A glutamate stands on a helix of our target, flanked by a phenylalanine and a histidine, at the spot where a nanobody's loops come to rest. The target is an SprT-like domain-containing protein from Crocinitomicaceae, possibly just one domain of it. Nobody has measured binding here, and every structure and effect we discuss is a computer prediction.

The target: MVQFSETLRPFLPSGTEYYVAKFLIEHVVHFKVSKKRSTKLGDYRQPFEGEPHRISVNGDLNQYAFLVTTIHEMAHLTTFDKFGNRVKSHGKEWKAEFADLFQPIVERDILPSDVTMAVNNYLKNAKAASCSDERLYRVLRRYNKNKGILVEHLEMGAIFEIKGRAFQLGKKLRKRYECKDLANGKTYRVLGLAEIDKLREDE

The starting nanobody: EVQLVESGGGLVQAGGSLGLSCSASGLTFSLYSMGWYRQAPGKQREFVARIYIGGHSNYADTVKGRFTISRDNAKNTVYLQMNSLKPEDTAVYYCSSEDGFGDEYWGQGTLVTVSS

We number each chain sequentially, without an antibody scheme. That glutamate is target Glu26, and the nanobody's CDR2 loop lies against it. CDR1 meets target Leu101 and Pro104, while CDR3 reaches Tyr19, Lys22 and Arg108. Each round makes one mutation in the working design, the best binder so far.

Round 1 changes Gly100 to Leu in CDR3, where the glycine makes a backbone hydrogen bond with target Tyr19. How should the variant rank against the starting design?

Result: far above it in predicted binding, so it becomes the working design. The leucine nestles against target Tyr19, Lys22 and Phe23, probably covering greasy surface that glycine leaves bare. Other contacts shift too: binder Leu31 trades target Pro104 for Asp100, and binder His56 reaches Glu26.

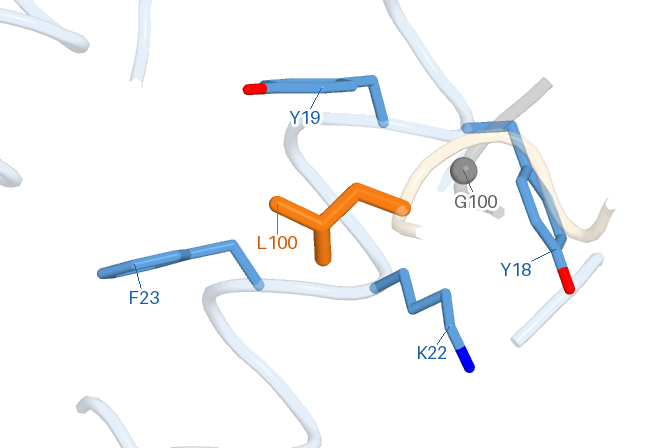
Gly100 to Leu beside target Tyr18, Tyr19, Lys22 and Phe23, with the old residue gray, the new one orange and the target blue. The close-ups each come from a single predicted structure, whose polar contacts are dashed; a bond that most other predictions lack is treated as absent in the text.

Round 2 changes Ile53 to Leu in CDR2. The isoleucine touches target Glu26 and His27, and its backbone hydrogen-bonds to Glu26. Is the variant worse at binding?

Result: no, it is predicted to be better, and we carry it forward. Leucine keeps those contacts and adds target Phe23. Branching one carbon farther from the backbone may help it reach the ring.

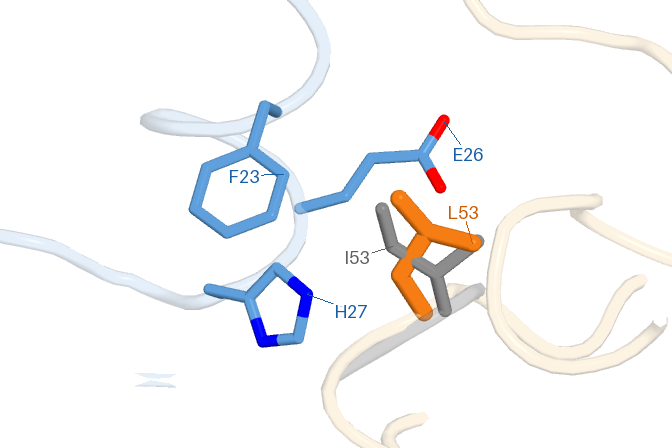
Ile53 to Leu beside target Phe23, Glu26 and His27.

Round 3 changes Phe101 to Leu in CDR3. The ring sits among target Tyr19, Pro104, Ile105, Arg108 and Ile110. Does the binder become less sticky?

Result: yes, much less in the prediction, which cannot place it reliably. Phe101 stays. This largely hydrophobic pocket seems to need a closer fit than leucine gives.

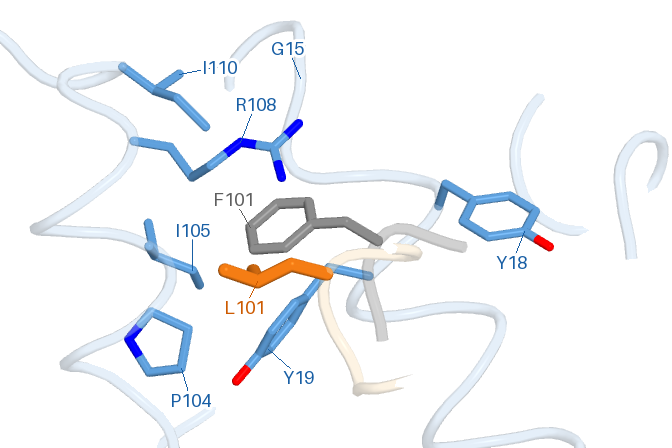
Phe101 to Leu, overlaid on the earlier pose, with target Tyr19, Pro104, Ile105, Arg108 and Ile110.

Round 4 changes Tyr52 to Ile in CDR2, where the tyrosine rests against target Glu26. Should we expect affinity to rise or fall?

Result: it is expected to fall, so Tyr52 remains. Isoleucine still touches Glu26, and binder Ser33 gains a hydrogen bond to it, but binder His56 loses contact. A broad ring may cover the glutamate and support its neighbours better.

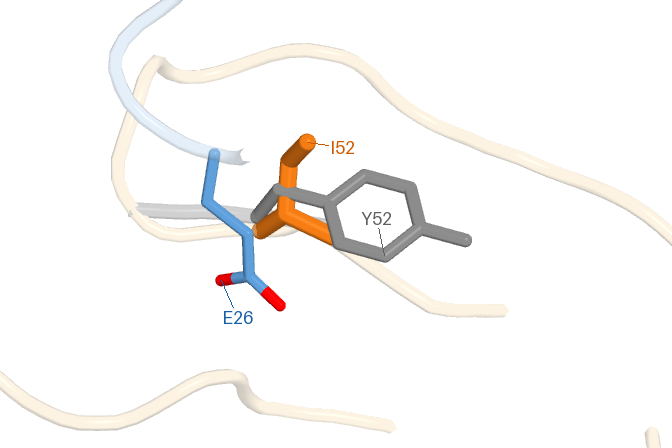
Tyr52 to Ile beside target Glu26.

Round 5 changes Glu98 to Tyr in CDR3. This glutamate forms a salt bridge with target Lys22, but also lies near the like-charged Glu26. Would the variant bind more weakly or more strongly?

Result: far more weakly, the prediction suggests, with no dependable binding position. We keep Glu98. Its salt bridge plausibly outweighs the repulsion, though tyrosine's bulk could also hurt.

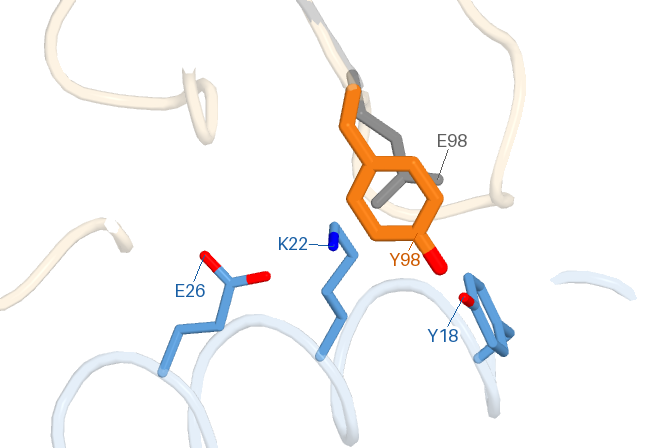
Glu98 to Tyr, overlaid on the earlier pose, with target Tyr18, Lys22 and Glu26.

Round 6 changes Tyr52 to Ser, again replacing the ring against target Glu26. Where should this rank against the working design?

Result: far below it in predicted binding, and we set it aside. Serine touches Glu26 and hydrogen-bonds to its backbone, yet binder Leu53 loses target Phe23, Leu31 loses target Asp100, and His56 moves from Glu26 to target Val28. A new hydrogen bond apparently cannot replace the ring's support.

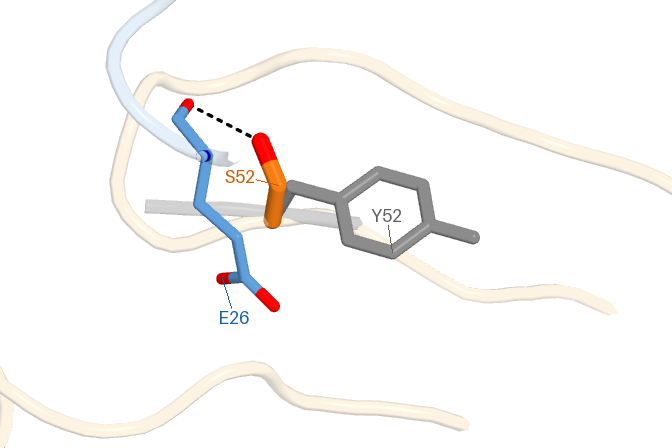
Tyr52 to Ser beside target Glu26.

Round 7 changes Leu53 to Asn. The leucine lies against target Phe23, Glu26 and His27. Is the variant a poorer binder?

Result: yes, far poorer as computed, and its placement is uncertain. Leu53 stays. Asparagine has a similar shape but is polar, which probably suits the Phe23 ring badly.

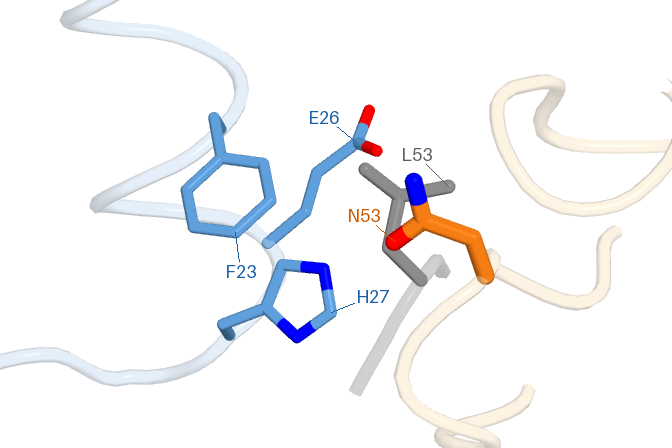
Leu53 to Asn beside target Phe23, Glu26 and His27.

Round 8 changes Tyr52 to Glu, at the position that leans on target Glu26. Does the binder lose stickiness?

Result: yes, a large predicted loss, with no trustworthy complex, so we keep the tyrosine. Besides removing the ring, this mutation likely sets two negative charges against each other.

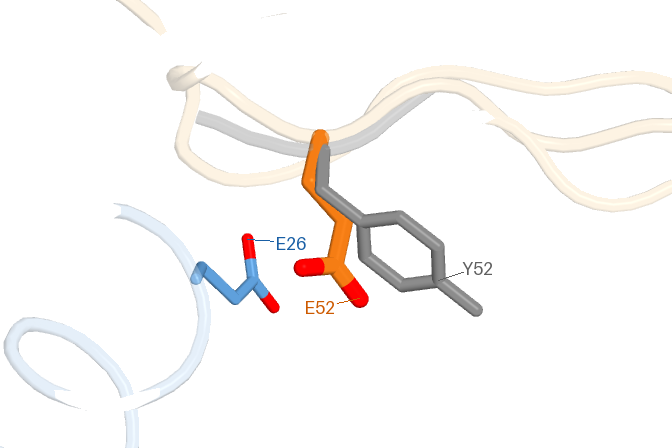
Tyr52 to Glu, overlaid on the earlier pose, with target Glu26.

Round 9 changes Leu53 to Phe, where leucine meets target Phe23, Glu26 and His27. Is this expected to enhance affinity or reduce it?

Result: to reduce it sharply, and the predicted arrangement is unreliable. Leu53 remains. Being hydrophobic seems insufficient, and the ring may be too large or rigid for the space.

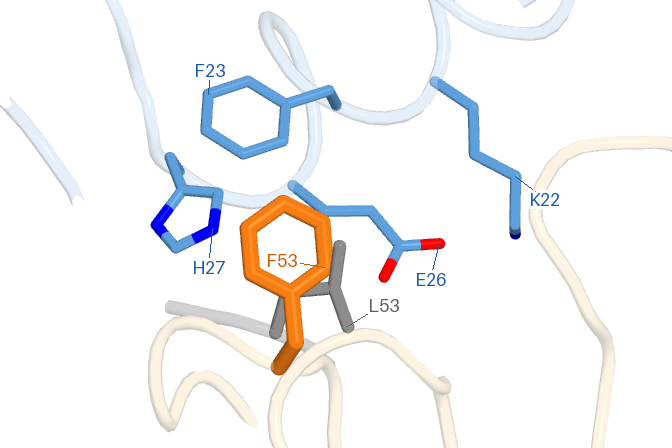
Leu53 to Phe, overlaid on the earlier pose, with target Lys22, Phe23, Glu26 and His27.

Round 10 changes Gly54 to Phe in CDR2. The glycine makes a backbone-to-backbone hydrogen bond with target Glu26. Would binding be weaker or stronger?

Result: much weaker in the model, which finds no convincing fit. Gly54 stays. Such a close approach may leave no room for a ring, or may need a backbone bend that glycine adopts easily.

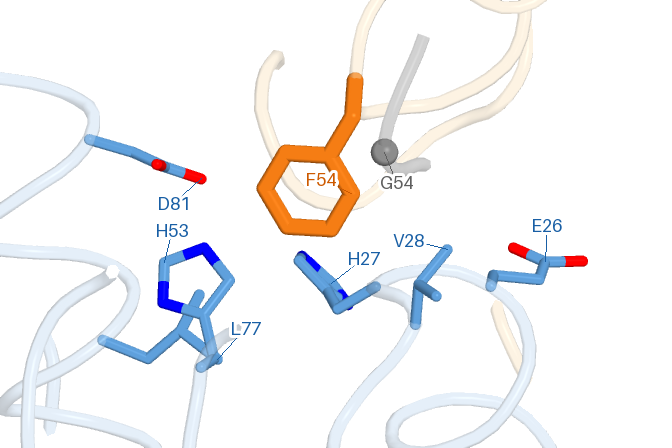
Gly54 to Phe near target Glu26, His27, Val28, His53, Leu77 and Asp81.

Round 11 changes Phe101 to Tyr, adding a hydroxyl to the ring held among target Tyr19, Pro104, Ile105, Arg108 and Ile110. How should it rank?

Result: far below the working design in predicted binding, without a reliable placement. We keep Phe101. The hydroxyl may be crowded or buried without a partner. Taken with the leucine variant, this suggests a pocket particular about both shape and polarity.

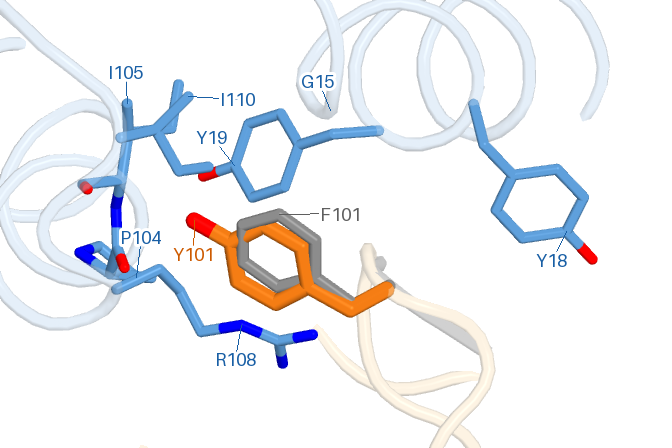
Phe101 to Tyr, overlaid on the earlier pose, with target Tyr19, Pro104, Ile105, Arg108 and Ile110.

Round 12 changes Ser30 to Gln in CDR1, where the serine only grazes target Lys82. Does the variant bind worse?

Result: yes, it is predicted to be far worse, and its position is in doubt. We drop it. The serine's slight contact does not explain so large a loss.

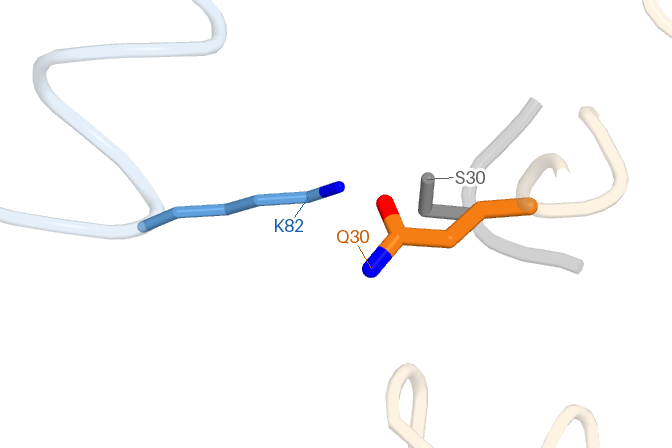
Ser30 to Gln, overlaid on the earlier pose, with target Lys82.

Round 13 changes Leu53 to His, again at the contact with target Phe23, Glu26 and His27. Is the binder less sticky now?

Result: yes, far less by prediction, with no credible complex, so Leu53 stays. Histidine combines a ring with polarity. Across the variants here, a medium-sized aliphatic side chain appears to fit best.

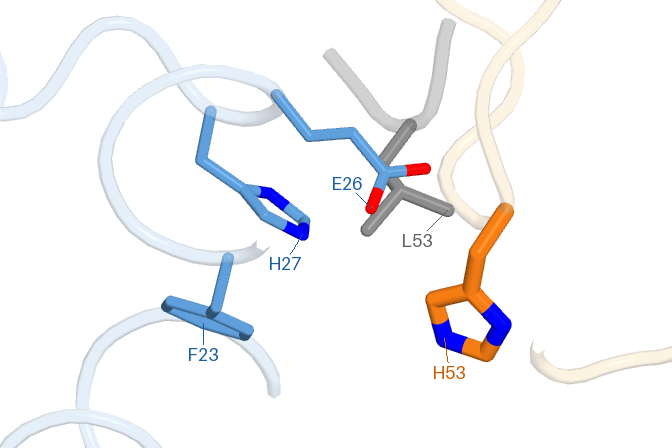
Leu53 to His beside target Phe23, Glu26 and His27.

Round 14 changes Leu100 to Gly, removing the side chain against target Tyr19, Lys22 and Phe23. Do we expect affinity to go up or down?

Result: down, in the prediction, and we retain Leu100. The backbone bond to Tyr19 returns, and binder Ser33 hydrogen-bonds to target Lys22 and Glu26. These apparently do not repay the lost hydrophobic contact, in agreement with round 1.

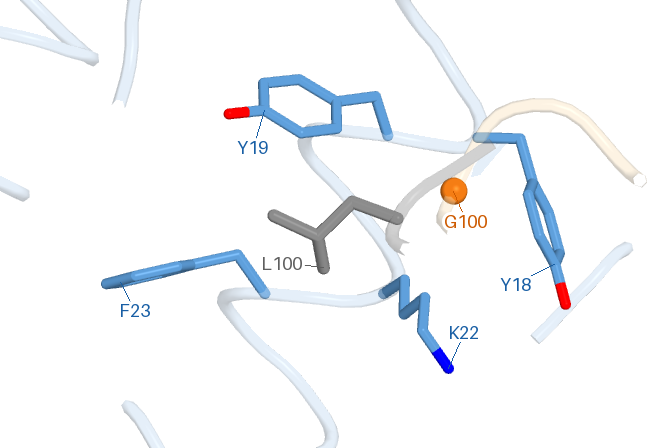
Leu100 to Gly beside target Tyr18, Tyr19, Lys22 and Phe23.

Round 15 changes Asp99 to Asn in CDR3. The aspartate, paired with target Arg108 at the start, now just brushes Lys22. Would the variant bind more weakly or more strongly?

Result: far more weakly as modelled, and it cannot be positioned with confidence. Asp99 stays. Its direct contacts leave this unexplained, though its charge might help near the target's basic residues or shape the loop.

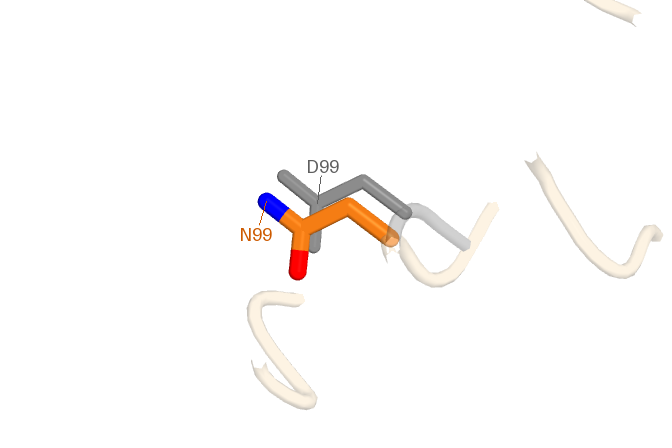
Asp99 to Asn, with no target residue near enough to be drawn.

Round 16 changes Ser30 to Tyr, replacing the serine that skims target Lys82. Where should this variant rank?

Result: above the working design in predicted binding, so we adopt it. Tyrosine lies against target Thr78, Lys82 and Asp100, and hydrogen-bonds to Glu97 and Asp100. Length alone seems not to be the reason, given glutamine's result. A rigid ring with a polar tip probably suits this patch.

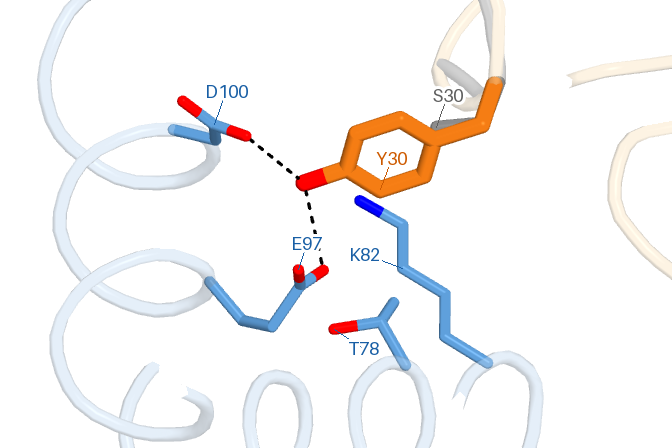
Ser30 to Tyr beside target Thr78, Lys82, Glu97 and Asp100.

The best design therefore combines Gly100 to Leu, Ile53 to Leu and Ser30 to Tyr. It is predicted to bind far better than the start, with a confidently modelled interface.

Its sequence: EVQLVESGGGLVQAGGSLGLSCSASGLTFYLYSMGWYRQAPGKQREFVARIYLGGHSNYADTVKGRFTISRDNAKNTVYLQMNSLKPEDTAVYYCSSEDLFGDEYWGQGTLVTVSS

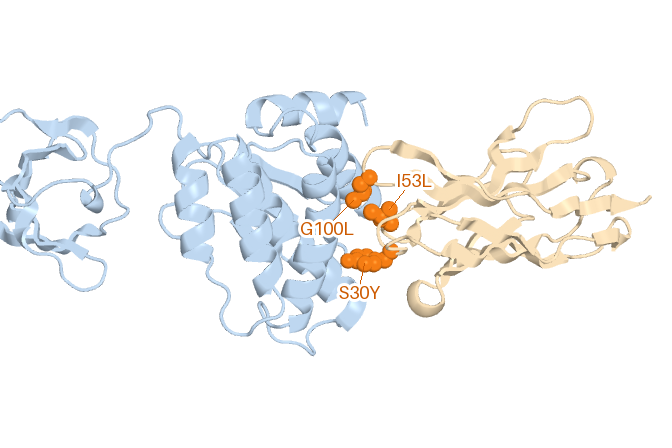
The final complex, with the target pale blue, the binder pale orange and the side chains that differ from the start as orange spheres.

So what does this target want? The predictions favor leucines at binder positions 53 and 100, both against target Phe23, and phenylalanine at 101 in the pocket between target Tyr19 and Ile105. Around target Glu26, they favor tyrosine at binder position 52 and glycine at 54, with backbone hydrogen bonds from 53 and 54. They favor acidic residues at binder positions 98, opposite target Lys22, and 99, and tyrosine at 30 to reach target Glu97 and Asp100.

They argue against polar or aromatic side chains at 53, a smaller or acidic residue at 52, bulk at 54, glycine at 100 and glutamine at 30. Even conservative changes at 99 and 101 carry a large predicted cost.